# Mutations in a nanobody modelled against a nuclear transport factor 2 family protein

The target is a nuclear transport factor 2 family protein from Actinoplanes.

Target sequence: MSELASRLVRVLDEKRYDAMASVFTEDAVVATPTGEARGLAALVEKAQTNRPDGVMTQSFLTNQLITVDGATATIDANLLVVFIREGGSSNLFGERYHLTAVRTAHGWRISRVGGTPLWEAPVPDLKRLVP

Starting nanobody, numbered sequentially rather than by an antibody scheme: EVQLVESGGGLVQAGGSLRLSCAASGRTFSDYSMGWFRQAPGKERTFVARISSIGDVTYYADSVKGRFTISRDNAKNTVYLQMNSLKPEDTAIYYCAAEKLESALLLKKYWGQGTQVTVSS

This is the structural model for those sequences.
């Protein structure tokens, strides 16, 4: 279960959108208090929208509380994302994740990402060390 | 839904100036950070400038620092881009954008239709 949560943020940071099917169910949902996207194709499109060329992310998903009940599981965790952008527009974004996972024939997959944004802060002097 | 309309583009000589405007309608303008992006022919859309929702922090691409200034007037629901010392390399369609991060996976982002800026040598 903890590996599944790690794969979630890793495929996004590495922009491996073709691998998102190994993390999410086909009908997976991301939801916040004011918005949602439904289905794997929509999640891929939203992930790409947040990570255009010239934007890199580094994500940290920590303090996981995992509950398994039969073929379903939940993961509560803290998410910190560093958005690395050109021109000093980089920022930190703090969010609480509530993930729902289901057991499939191919292993565990995330069916829902519940997100609660908590804070953000600019980092105007953040320097990108890799291309 | 937020609708964005750019204006102020045109043809200008190198070294000249233009001021772009972007009028917003719809949802609460003051909740969104606002930005300008540009797209040269055959290239991908690139970041130019961004201003925080209340206007206290601004960001610029290195290629425009010191020449371009972004500002906003929340009472008029308008964001501006003052472009000085224009170069032929600044020739592009300029797009206004409104953004609000609702999640690391869910960005609300709205785009304008774009306004052409052409800088002749």
């Amino acid at each position: 279960m903890s590996e599944l949560a790690s794969r979630l943020v890793r495929v996004l940071d590495e922009k491996r959108y073709d691998a998102m099917a190994s993390v999410f169910t086909e009908d997976a949902v991301v939801a916040t208090p004011t918005g949602e996207a439904r289905g794997l194709a929509a999640l891929v499109e939203k992930a790409q929208t947040n990570r255009p060329d010239g934007v890199m992310t580094q994500s940290f998903l920590t303090n996981q509380l995992i509950t398994v009940d039969g073929a379903t599981a939940t993961i509560d965790a803290n998410l910190l994302v560093v958005f690395i952008r050109e021109g000093g527009s980089s920022n930190l974004f703090g969010e609480r994740y509530h993930l729902t996972a289901v057991r499939t024939a191919h292993g565990w997959r995330i069916s829902r990402v519940g997100g609660t944004p908590l804070w953000e802060a600019p980092v105007p002097d953040l320097k990108r060390l890799v291309p | 839904e937020v609708q964005l309309v750019e204006s102020g583009g045109g043809l200008v000589q190198a070294g000249g100036s233009l001021r772009l405007s972007c009028a917003a309608s719809g949802r609460t303008f003051s909740d969104y950070s606002m930005g300008w992006f540009r797209q040269a022919p055959g290239k991908e859309r690139t970041f130019v400038a961004r201003i925080s929702s209340i206007g206290d922090v601004t960001y610029y691409a290195d290629s425009v620092k010191g020449r371009f200034t972004i500002s906003r007037d929340n009472a008029k629901n308008t964001v501006y881009l003052q472009m000085n010392s224009l170069k032929p390399e600044d020739t592009a369609i300029y797009y206004c954008a409104a953004e609000k991060l609702e999640s690391a996976l869910l960005l609300k982002k709205y785009w304008g239709q774009g306004t052409q800026v052409t800088v002749s040598s």

All structures and binding outcomes described here are computed, and none is measured.

1. The first mutation is S103->H in the binder's CDR3. The starting design has no reliable pose, so S103 has no assignable contacts. The mutant is predicted to be a weaker hit than the start. Its placement is also uncertain, leaving the cause unexplained.

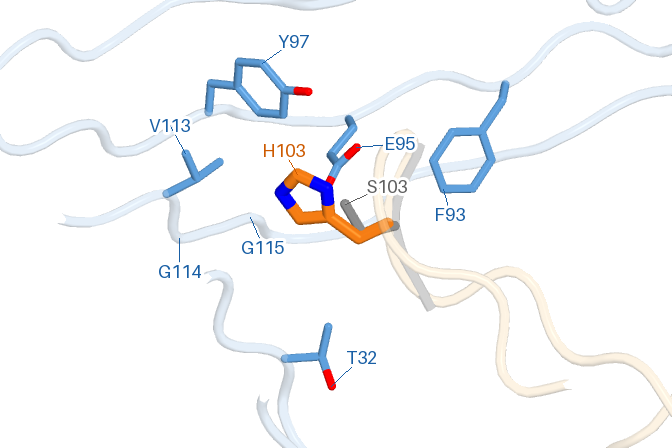
S103->H near target F93, E95 and Y97, with the old side chain gray, the new one orange and target residues blue. Dashes in these pictures mark polar contacts in a single prediction; a bond that most other predictions lack is treated as absent in the text.

2. E102->Y and L105->F make two CDR3 residues aromatic, neither with known partners beforehand. Together they disfavor predicted binding. The mutant has no dependable pose, and the two effects cannot be separated.

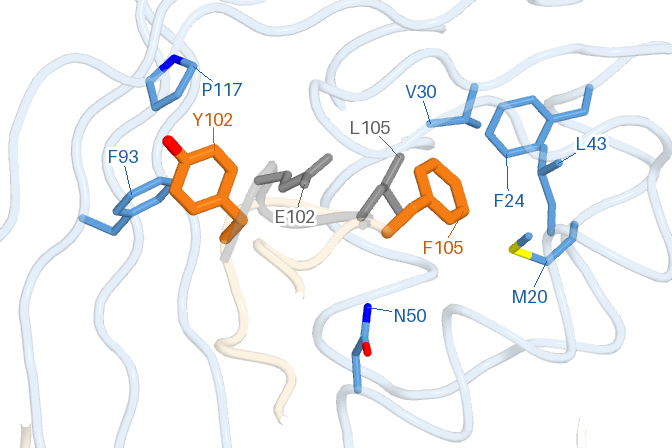
E102->Y and L105->F with target V30, L43, F93 and P117.

3. E102->F replaces the same unplaced glutamate on its own. With this mutation, predicted binding goes down. Trading the charge for a hydrophobic ring yields no trustworthy interface.

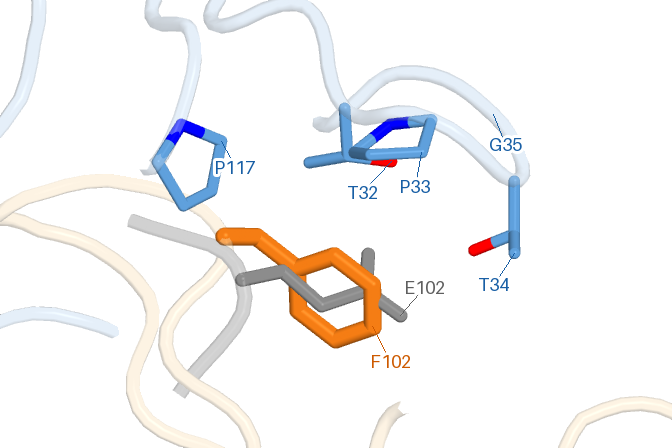
E102->F with target T32, P33, T34 and P117.

4. E102->R reverses that charge, while A104->V enlarges another CDR3 residue without established contacts. Compared with the start, the mutant is expected to bind more weakly. Its pose is too uncertain to show why.

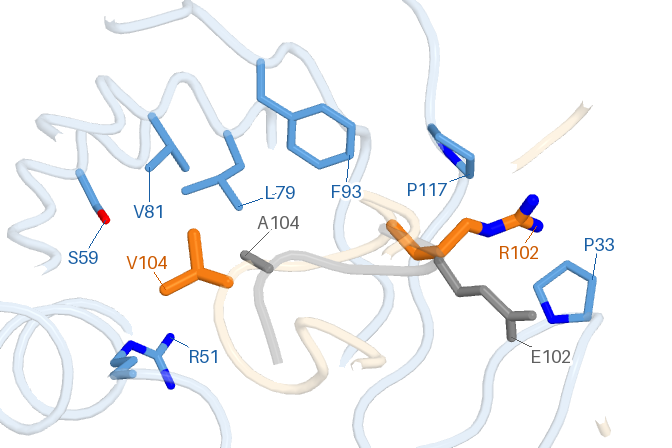
E102->R and A104->V with target P33, R51, F93 and P117.

5. E102->G removes the glutamate side chain, whose partners remain unknown. Relative to the start, this makes the modelled interaction weaker, again without a settled pose. Every mutant replacing E102 has fared worse, which suggests that glutamate is useful here. The starting sequence remains the best design so far.

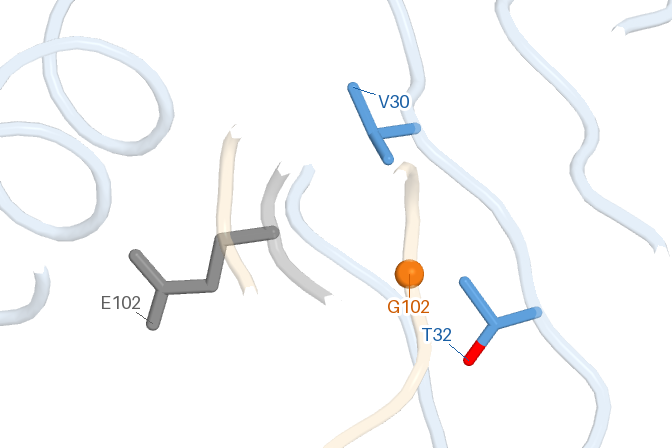
E102->G with target V30 and T32, the old binder overlaid on the new pose.

6. Y59->G removes a large ring, with no assignable contacts, from the binder's CDR2. The mutant is predicted to be a stronger hit and becomes the best design so far. A credible pose now emerges, with G59 just grazing the target loop G87, G88 and S89. Lacking a side chain, glycine probably lets this loop approach the binder's backbone.

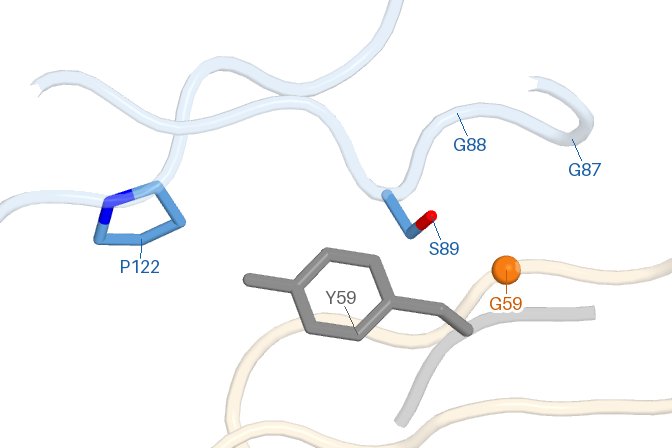
Y59->G with target G87, G88, S89 and P122.

7. R50->K and V57->L both alter CDR2. Binder R50 rests against target R85 and S89, despite sharing a positive charge with R85, and V57 lies on target P122. The pair disfavors predicted binding. K50 touches S89 and hydrogen-bonds to the S89 and S90 backbone, while L57 keeps the P122 contact. Binder F47 shifts from target E86 to G87 and S89, and binder Y60 loses its backbone hydrogen bond with G87. This rearrangement along the loop may be the cost, although neither mutation is isolated.

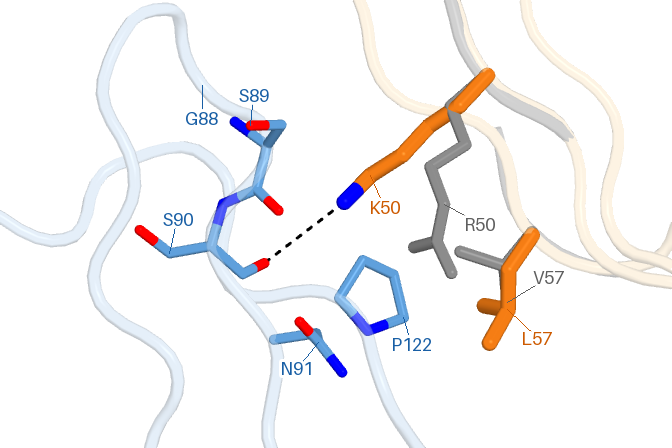
R50->K and V57->L with target S89, S90 and P122, the old binder overlaid on the new pose.

8. R50->G removes the binder arginine that lies against target R85 and S89. With this mutation, predicted binding falls sharply, and no reliable pose remains. The long side chain's packing seems to be worth more than any relief from charge repulsion.

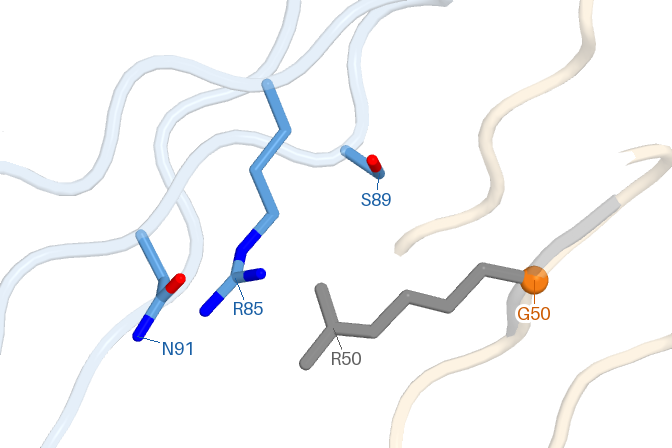
R50->G with target R85, S89 and N91, the mutant overlaid on the earlier pose.

9. L101->M changes a CDR3 leucine that sits on target F83 and F93. The mutant and the best design so far are expected to bind about equally, and leucine is kept. Methionine touches the same two rings, so one medium-sized hydrophobic side chain apparently substitutes for the other.

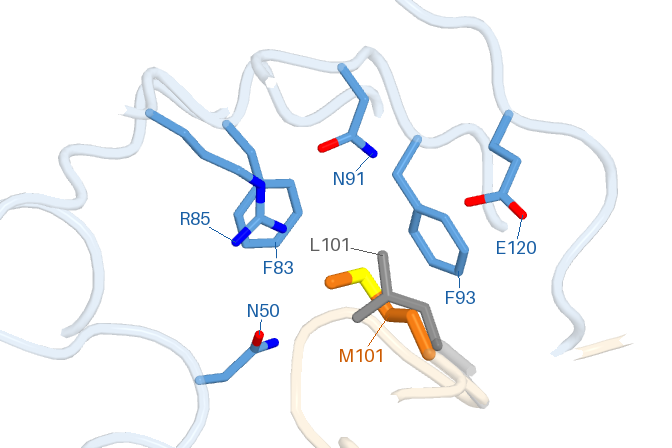
L101->M with target N50, F83 and F93.

10. R50->Q neutralizes the arginine beside target R85 and S89, while L105->R puts a charge in place of a leucine contacting target L12, V30 and V113. Relative to the best design so far, the modelled interaction becomes much weaker. The mutant cannot be placed with confidence. Losing the R50 packing or burying a charge among hydrophobic residues could each account for this.

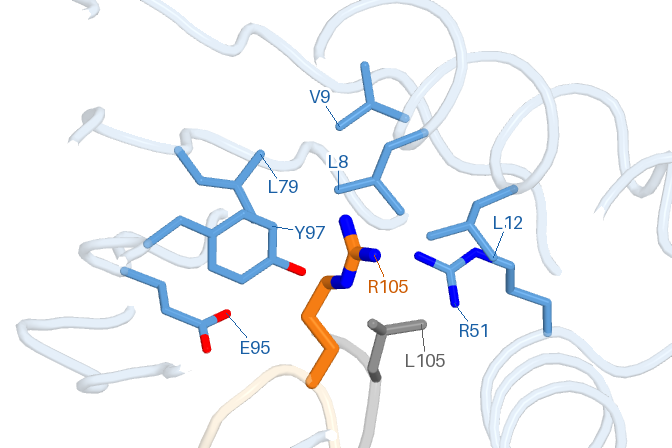
L105->R, made with R50->Q, near target L12, R51 and Y97, the mutant overlaid on the earlier pose.

11. L105->Y changes only the leucine that meets target L12, V30 and V113. The mutant is predicted to be a stronger hit, and Y105 is carried forward alongside G59. Tyrosine retains L12 and V30, reaches the helical residues L43, K46 and A47, and hydrogen-bonds to the L43 backbone. A fuller fit with a polar anchor plausibly outweighs two lost hydrogen bonds, from binder S103 to target E95 and from the binder A104 backbone to target R51. The earlier phenylalanine here came with E102->Y and Y59 still present, so it does not test the value of the hydroxyl.

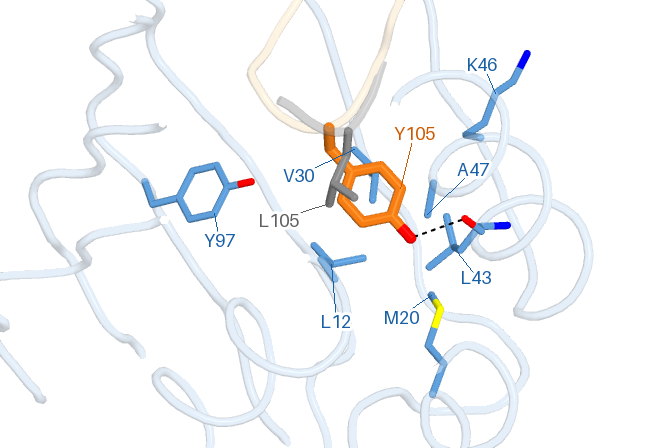
L105->Y with target L12, V30, L43, K46 and A47.

12. G59->L adds a branched side chain where the binder skims target G87, G88 and S89. It strongly disfavors predicted binding. The pose becomes unreliable, consistent with there being little room beside this loop.

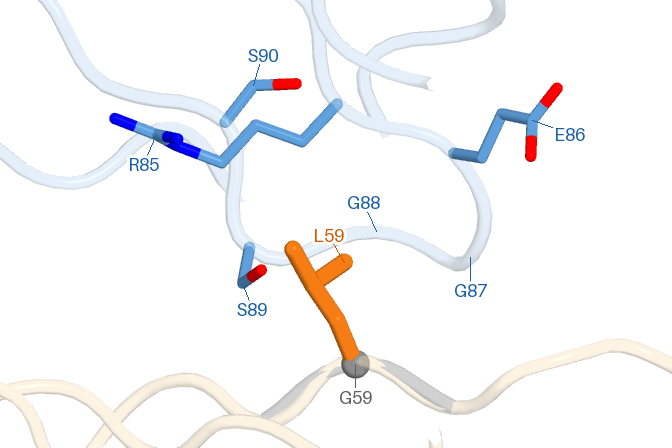
G59->L with target G87, G88 and S89, the mutant overlaid on the earlier pose.

13. D56->L replaces a CDR2 aspartate in marginal contact with target P122, and G59->N places a polar side chain by the G87 to S89 loop. With both mutations, predicted binding drops steeply, and no dependable pose is found. Crowding at position 59 would agree with the leucine result, but D56->L may also contribute.

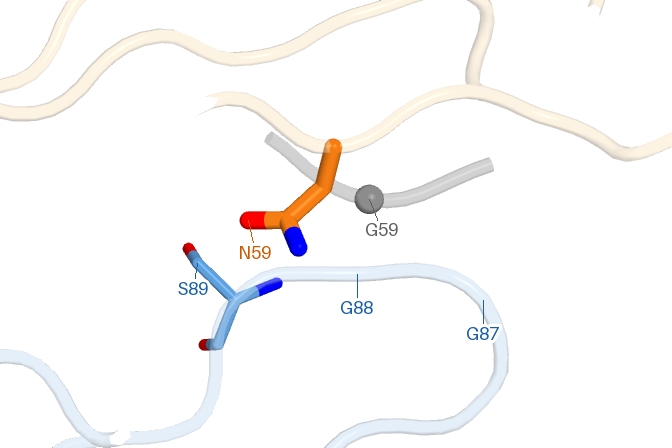
G59->N, made with D56->L, beside target G87, G88 and S89.

14. S52->T adds a methyl group to a CDR2 serine resting on target P122. The mutant is expected to bind about as well as the best design so far, and serine stays. T52 only brushes P122, while binder R50 and V57 lose their packing on target R85 and P124, respectively. These losses have little net effect, so the R85 contact alone is unlikely to explain the importance of R50.

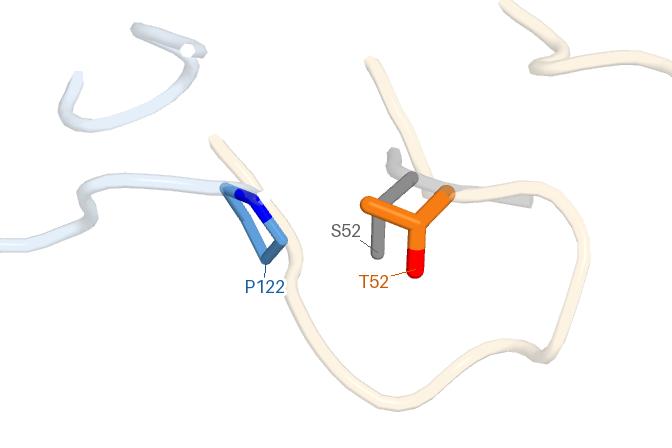
S52->T with target P122.

15. G55->R adds a side chain at a CDR2 position with no consistent target contact, and L101->Q makes the residue on target F83 and F93 polar. Relative to the best design so far, the modelled interaction becomes much stronger, and both mutations are kept. Q101 preserves the contacts with both rings and adds a hydrogen bond to target N50, whereas R55 only grazes P122. Binder I54 gains packing on target E120 and P122, although R50 loses packing on S89 and binder E44 approaches the similarly charged target D53. Glutamine may suit an aromatic patch with a polar rim, but the gain cannot be assigned to either mutation alone.

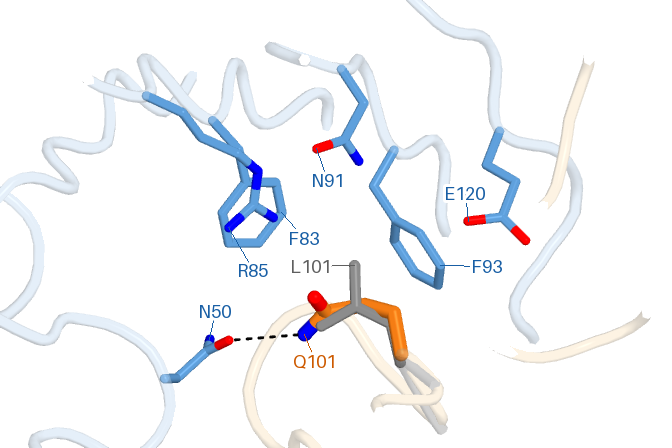
L101->Q, made with G55->R, near target N50, F83 and F93.

16. G59->Y restores the original tyrosine where glycine lightly touches target G87, G88 and S89. The mutant is predicted to be a far weaker hit. Y59 does pack against G88 and S89, and binder R50 regains packing on S89. However, R50 loses its R85 contact and its hydrogen bond to the S89 backbone, and binder V57 loses S89. The ring probably displaces the loop from its other partners, so glycine is retained.

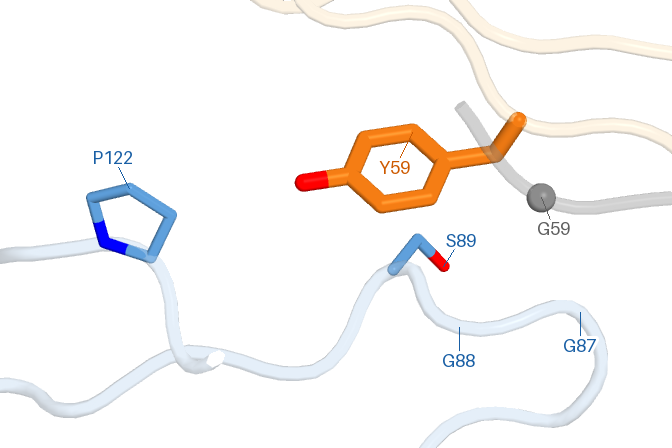
G59->Y with target G87, G88, S89 and P122.

The best design overall is mutant 15, which carries G55->R, Y59->G, L101->Q and L105->Y. It has a confidently modelled interface and is predicted to bind far better than the start.

Final sequence: EVQLVESGGGLVQAGGSLRLSCAASGRTFSDYSMGWFRQAPGKERTFVARISSIRDVTGYADSVKGRFTISRDNAKNTVYLQMNSLKPEDTAIYYCAAEKQESAYLLKKYWGQGTQVTVSS

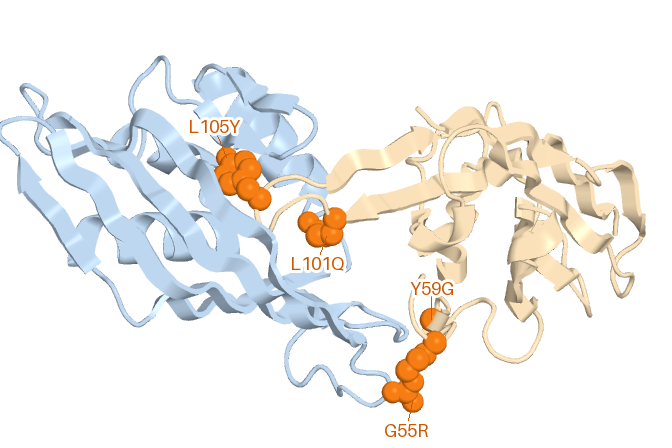
The final complex, with the target pale blue, the binder pale orange and side chains that differ from the start shown as orange spheres.

On the CDR3 side, the predictions favor tyrosine at binder position 105, filling the largely hydrophobic site around target L12, V30 and L43 and bonding to its backbone. Position 101 needs to cover target F83 and F93. Leucine and methionine do so comparably, while glutamine, favored in combination with R55, also reaches N50. In the final model, binder E102 hydrogen-bonds to target T34, and the A104 backbone to N50 and E95. Binder L106 packs against target T32 and K46, and L107 against T49 and N50, though neither leucine was varied.

On the CDR2 side, the predictions favor glycine at position 59 beside the target's G87 to S89 loop, with arginine at 50 hydrogen-bonding to S89 and the neighboring Y60 backbone pairing with G87. Hydrophobic I54 and V57 cover target P122, and position 52 accepts serine or threonine. The changes to avoid are adding a side chain at 59, shortening R50 merely to escape a like charge and, more tentatively, replacing E102 or putting a charge at 105.